Scientist: The target is the cell division protein ZapA from Aminobacterium, possibly just one domain of it, and the binder is a nanobody.

Target sequence: MSIPVRDVTLKLGKKEYHLKTTLNEESYGRVVSLLKESADKIGKETGQEHLLLLVSLHLAYCLDHANETFEDIIQKYSPGENSRP

Starting nanobody, numbered sequentially and not by an antibody scheme: QVQLQESGGGLVQAGGSLRLSCAASGRTLYTYATGWYRQAPGKEREFVATILTDGDTYYADSVKGRFTISRDNAKNTVYLQMNSLKPEDTAVYYCAALEPFFVPVDGDIEDLYYWGQGTQVTVSS

Predicted starting complex, target first:
Amino acid sequence: MSIPVRDVTLKLGKKEYHLKTTLNEESYGRVVSLLKESADKIGKETGQEHLLLLVSLHLAYCLDHANETFEDIIQKYSPGENSRP
Amino acid sequence: QVQLQESGGGLVQAGGSLRLSCAASGRTLYTYATGWYRQAPGKEREFVATILTDGDTYYADSVKGRFTISRDNAKNTVYLQMNSLKPEDTAVYYCAALEPFFVPVDGDIEDLYYWGQGTQVTVSS
């Protein structure tokens, strides 16, 4: 018996993907919601491969901006004067 | 990637207790589902306990009520508290970590685990 996992089906764009996940229903729901919100911004006429790429880039961009905001908060409350590159 | 080092194994009398530790380096464990497996001589490796990234825990039926898995993210360490030990708990105990949180349904999930080297637990009658 391996680590408990469950099967899920993810529909994104024109395709369904069959996956295993260790996330509970609540966490899975939040992750999938973020994914679908990103996909909705890209539009229906995008080919499936490009849809996945653009979703990936959008989420990476959002993550990068979240990291910058967090680092700005840390720098505001630390003695250092250096700005980020 | 993540490297795992178990400790805390040893020889203990039946009814005794041990606490196993799994210290991680290279990556933090908070993005991994982390668990314990064991393998007795001549047997297949079997699941013991897991703690998911959200903190939910799962146990094999044979250890429920006796074993407790926990995580200390500040120390990047997962623990297995083993109480009321029985001779049948004798095995090499392995720490295992799994990332990503999603794998293809036809993928061999066992190939995606990172494993420690194992620590021997021997329970004498």

Where do they meet?

Colleague: All the structures and effects here are computed, not measured, so real binding may differ. The site includes the target's N-terminal loop, M1 to V5, a strand from H18 to T21, the following loop through N24, and Y28 and V31 on a helix. The binder's CDR3 loop hydrogen-bonds along the strand, and its F102 rests against target T21, L23, Y28 and V31.

Scientist: True or false: the candidate with L52R in CDR2 and Y113V in CDR3 is predicted to bind less tightly than the start.

Colleague: False; predicted binding is roughly equal. Both old side chains only graze target I3. In a shifted pose, R52 lies against target N24 and V113 against I3, while binder L98 and E99 gain contacts with target T22. The added contacts bring no clear benefit, so the start remains the running best.

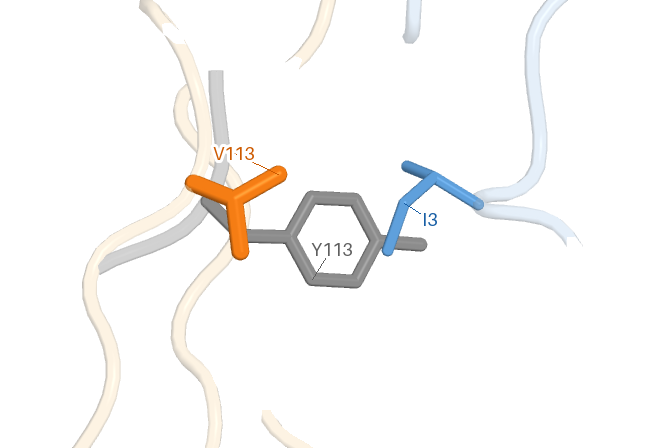
Y113V beside target I3, with the old binder laid onto the new pose, the old side chain gray, the new one orange and the target blue. The close-ups each come from a single predicted structure, whose polar contacts are dashed; the text counts only contacts that most of the models share.

Scientist: With Y58F in CDR2 and F102D in CDR3, is binding expected to be tighter?

Colleague: Yes, it is predicted to be tighter. F58 packs against target P4, where the tyrosine has no steady contact. D102 gives up the patch of target T21, L23, Y28 and V31 and pairs its backbone with target K20, as binder V103 did. Binder F101 now occupies that patch, so the loop appears to slip by one residue while keeping an aromatic ring there. Both changes carry forward.

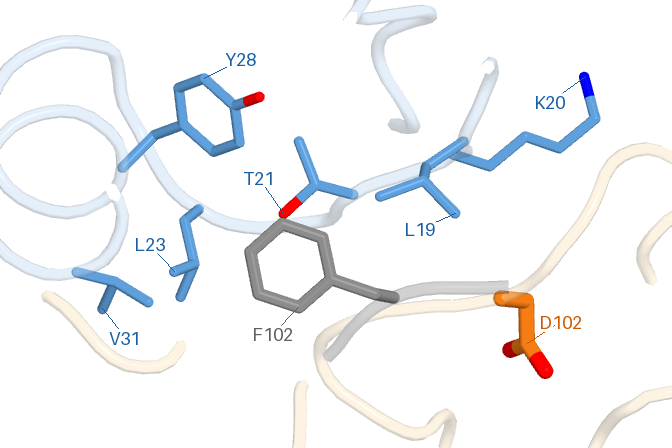
F102D with target K20, T21, L23, Y28 and V31.

Scientist: Weaker or stronger: the binder with D54G in CDR2 and V103P in CDR3?

Colleague: Much weaker, by prediction, and no reliable pose emerges. Binder D54 hydrogen-bonds to target N24 and packs against it, while V103 only brushes the strand. Losing the aspartate may remove a polar anchor, though the two changes aren't separated. Neither is kept.

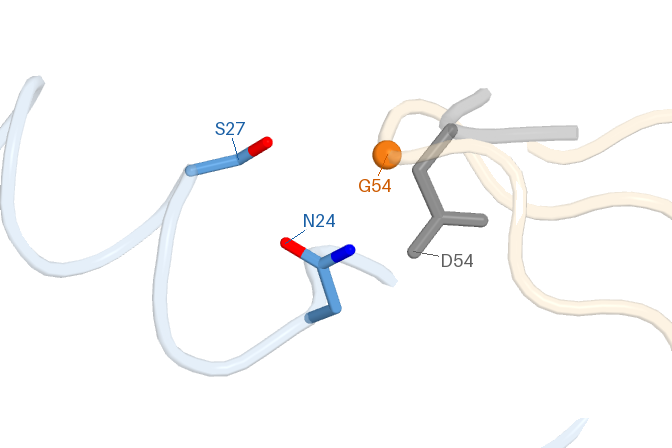
D54G near target N24 and S27.

Scientist: Does D54G paired with Y113A represent an improvement?

Colleague: No, a large predicted regression, again without a dependable pose. Besides D54's link to target N24, this removes a tyrosine that, in the running best, packs against target I3 and hydrogen-bonds to its backbone. Alanine has neither ring nor hydroxyl. Both rejected candidates share D54G, which casts suspicion on it without isolating it.

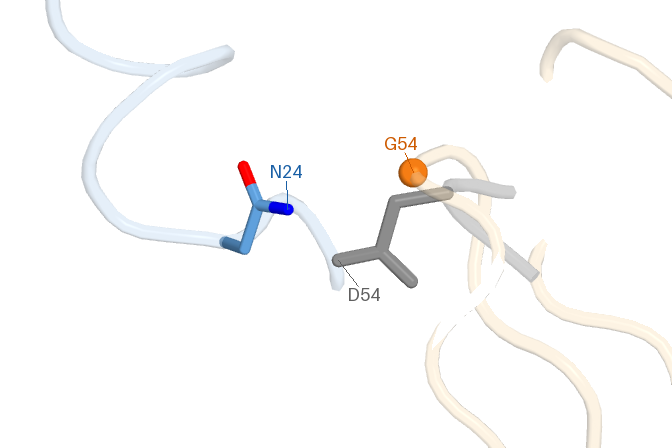
D54G beside target N24.

Scientist: True or false: T50Y in CDR2, with F101G and E110L in CDR3, loosens binding.

Colleague: True, predicted binding is far weaker, and the pose is uncertain. In the running best, which stays, T50 touches target P4 and E110 skims target M1 and S2. F101 covers the largely nonpolar patch around target L23, Y28 and V31. Glycine has no side chain to cover it, a plausible cause among the three.

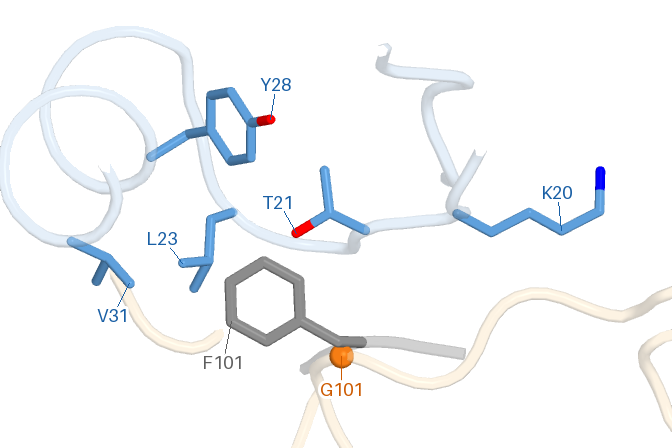
F101G laid onto the earlier pose, with target T21, L23, Y28 and V31.

Scientist: Does the candidate with Y59W in CDR2 and E99S in CDR3 bind more tightly than the running best?

Colleague: No, modelled binding is essentially unchanged. W59 just reaches target M1, where tyrosine makes no lasting contact, and S99 grazes target T22 as glutamate does. Binder I109 gains packing with target K20, while binder D54 loses its packing with target N24. These changes look peripheral, and neither is adopted.

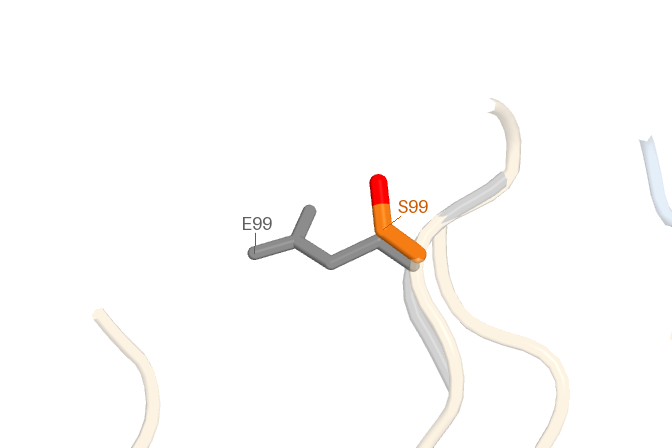
E99S, with no target residue near enough to be drawn.

Scientist: Weaker or stronger with L29I in CDR1, plus D102L and V103P in CDR3?

Colleague: Much stronger in the prediction, and this becomes the running best. The contacts don't explain it. Binder position 29 still has no steady contact, L102 keeps the backbone bond to target K20, and P103 only brushes that lysine. Proline may steady the loop, or leucine may avoid the cost of stripping water from a charge. The gain also suggests V103P isn't inherently harmful, which points further toward D54G in their earlier pairing.

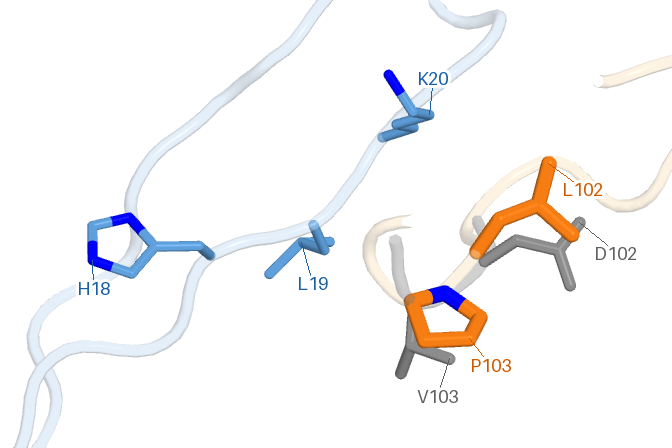
D102L and V103P alongside target H18, L19 and K20.

Scientist: Do T50Y and L52S in CDR2, with P100G and P103W in CDR3, improve binding?

Colleague: No, they are a predicted regression and are dropped. Y50 packs more fully against target I3 and P4, and W103 against target K20 to T22, while S52 stays marginal. But G100 loses proline's backbone bonds to target T21 and T22 and its packing with L23. Binder A33 and L98 also lose their packing with target T22. The new aromatic contacts may not repay that disruption.

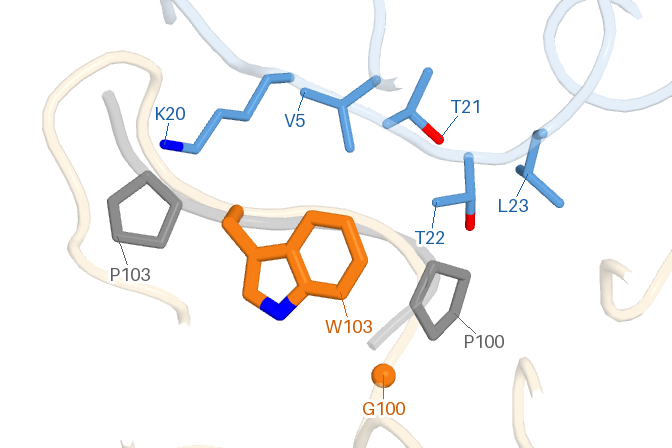
P103W and P100G with target V5 and K20 to L23.

Scientist: True or false: the CDR3 changes L98V and L102F weaken binding.

Colleague: True, it is expected to be weaker, so both leucines stay. F102 keeps the backbone bond and adds packing with target V5 and K20. The shorter V98 still reaches target I3 but loses T22, and binder Y113 loses its hydrogen bond to target I3. Leucine's reach across both parts of the site may matter more than extra bulk at 102.

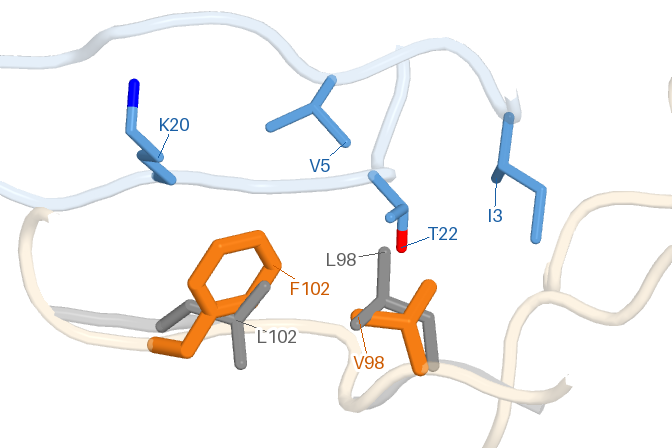
L102F and L98V among target I3, V5, K20 and T22.

Scientist: Is binding tighter with E99T, P100Q and E110M, all in CDR3?

Colleague: No, it is computed to be far weaker, with no trustworthy pose, and the running best stands. The two glutamates hardly meet the target, whereas P100 engages target T21, T22 and L23. Losing proline's constrained backbone is a likely cause, although removing two negative charges could contribute.

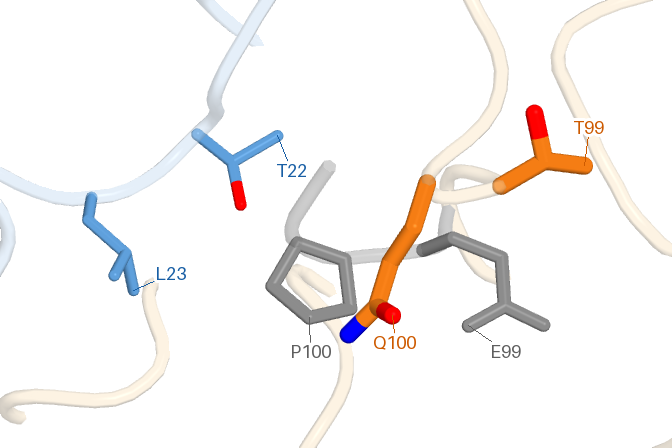
P100Q and E99T laid onto the earlier pose, near target T22 and L23.

Scientist: Weaker or stronger: P100Y, F101L and P104Y in the same loop?

Colleague: Far weaker, as modelled, so none is kept. Y100 preserves proline's contacts, and Y104 adds a backbone bond to target H18 and packing with K20. L101, however, merely grazes target K20 and T21, abandoning L23, Y28 and V31, and binder L98 loses target T22. This suggests that being hydrophobic isn't enough at 101, and that the patch suits phenylalanine's larger, flat ring.

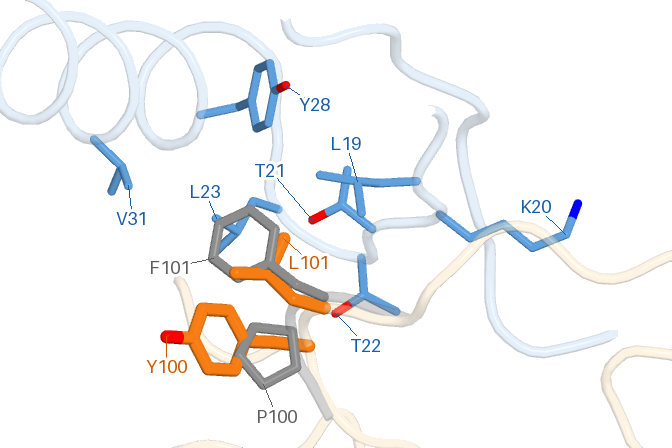
P100Y and F101L with target T21, T22, L23, Y28 and V31.

Scientist: Is the candidate with A33S, L52I, L102Q and V105D, spanning all three CDRs, an improvement?

Colleague: No, predicted binding declines, and it is set aside. S33 adds a hydrogen bond to target T22, I52 settles against target P4, and Q102 adds packing with target K20. D105 loses valine's packing with that lysine and forms no salt bridge. The contacts give no clear explanation, though partly burying polar groups may cost more than it returns.

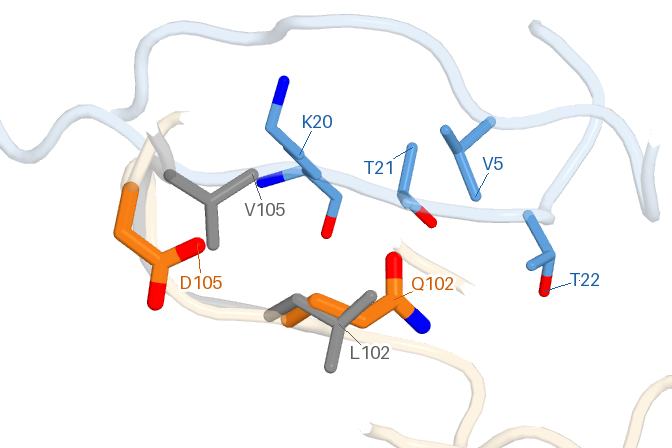
L102Q and V105D near target V5, K20, T21 and T22.

Scientist: True or false: L98I, E99R and P100E in CDR3 make binding less tight.

Colleague: True, far less tight by prediction, and the binder can't be placed reliably. The changes reshape the leucine spanning target I3 and T22, reverse a charge, and replace the proline lying against target L23 with an acid. Any could disturb this stretch, and none carries forward.

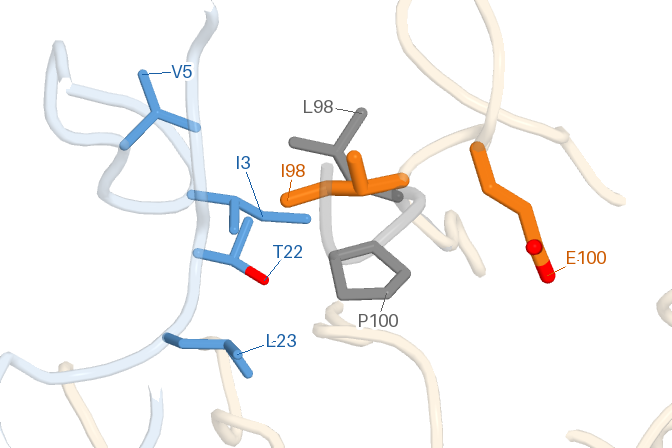
P100E and L98I laid onto the earlier pose, with target I3, V5, T22 and L23.

Scientist: Do T28P and Y30S in CDR1, with P104D and V105S in CDR3, give tighter binding?

Colleague: Yes, predicted binding is tighter, and all four join the running best. D104 keeps proline's packing with target H18 and adds a salt bridge to target K20, despite lying near the like-charged target D7. S105 has less contact with K20 than valine, and neither CDR1 position steadily touches the target. The salt bridge is an appealing explanation, but it isn't isolated.

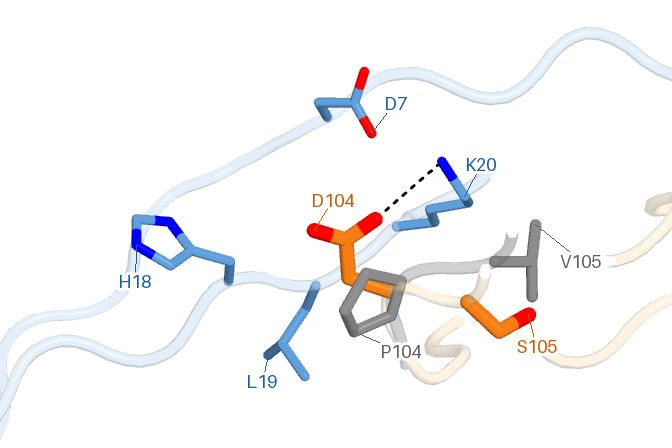
P104D and V105S with target D7, H18, L19 and K20.

Scientist: Weaker or stronger with F101Q and D104L?

Colleague: Much weaker is the prediction, with no convincing pose, so both are discarded. Glutamine offers a polar amide in place of the ring against target L23, Y28 and V31, and leucine cannot form the salt bridge to target K20. Each seems to mismatch its part of the site.

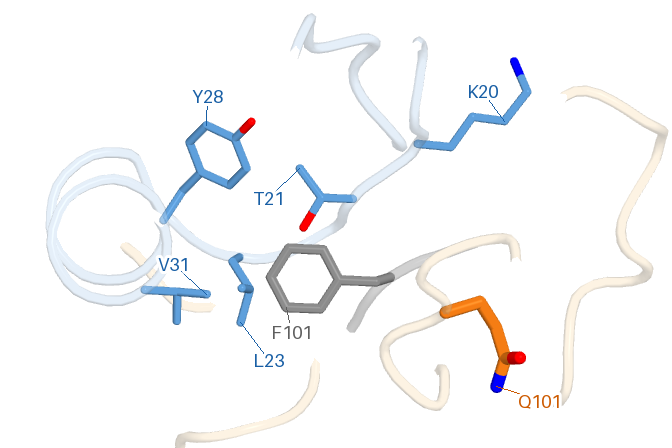
F101Q with target T21, L23, Y28 and V31.

Scientist: Does G35V in CDR1 with D104Y improve on the running best?

Colleague: No, it is a modelled step back and isn't kept. Y104 packs against target D7 and H18 but forfeits the salt bridge. V35 loses glycine's faint contact with target I3, and binder Y37 and Y113 both lose hydrogen bonds to that residue's backbone. Either region could account for the decline.

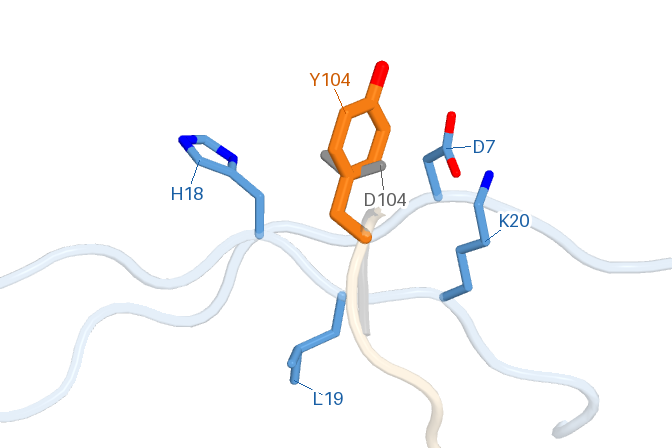
D104Y beside target D7, H18, L19 and K20.

Scientist: True or false: A33G in CDR1 with P100N in CDR3 binds less tightly.

Colleague: True, it is predicted to bind less tightly. N100 retains proline's contacts and adds a hydrogen bond to target T22, while G33 loses alanine's packing there and just brushes target I3. The missing methyl group or a more flexible backbone may outweigh the new bond. Neither change stays.

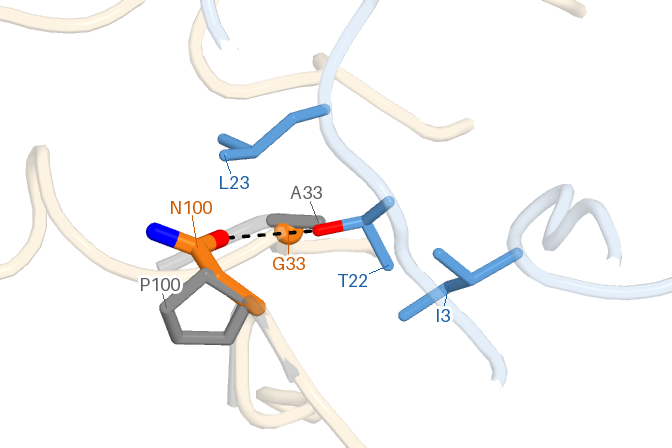
P100N and A33G near target I3, T22 and L23.

Scientist: Which design is best overall?

Colleague: The one carrying T28P, L29I, Y30S, Y58F, F102L, V103P, P104D and V105S relative to the start. It is predicted to bind far better, with moderate confidence in its interface.

Its sequence: QVQLQESGGGLVQAGGSLRLSCAASGRPISTYATGWYRQAPGKEREFVATILTDGDTFYADSVKGRFTISRDNAKNTVYLQMNSLKPEDTAVYYCAALEPFLPDSDGDIEDLYYWGQGTQVTVSS

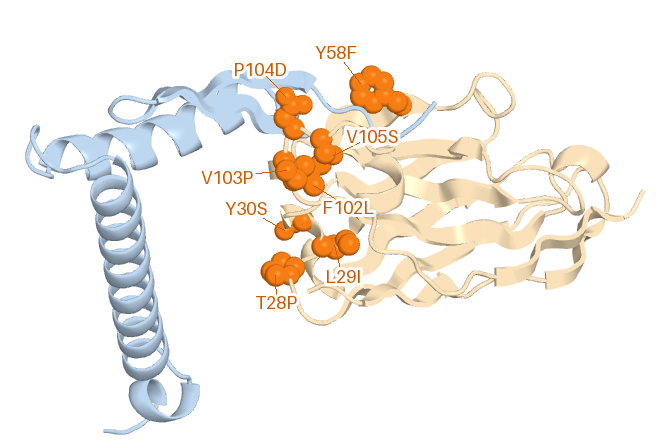
The final complex, with the target pale blue, the binder pale orange and side chains that differ from the start as orange spheres.

Scientist: So what does this target want from a binder?

Colleague: The predictions favor a CDR3 whose backbone pairs with target K20 and T22, with proline at 100 and phenylalanine at 101 covering target T21, L23, Y28 and V31. Leucine and proline do well at 102 and 103, as does an aspartate at 104 within reach of target K20.

Around that core, they favor binder L98 spanning target I3 and T22, a small A33 against T22, and a polar D54 at target N24. The target's N-terminal loop suits aromatic partners: binder Y37 and Y113 hydrogen-bond to its backbone, while F47 and F58 pack against it.

Since the changes come in groups, individual roles are inferences. Still, every candidate replacing binder D54, L98, P100 or F101 fares worse in the predictions, which argue against trading those residues for extra bulk or hydrogen bonds nearby.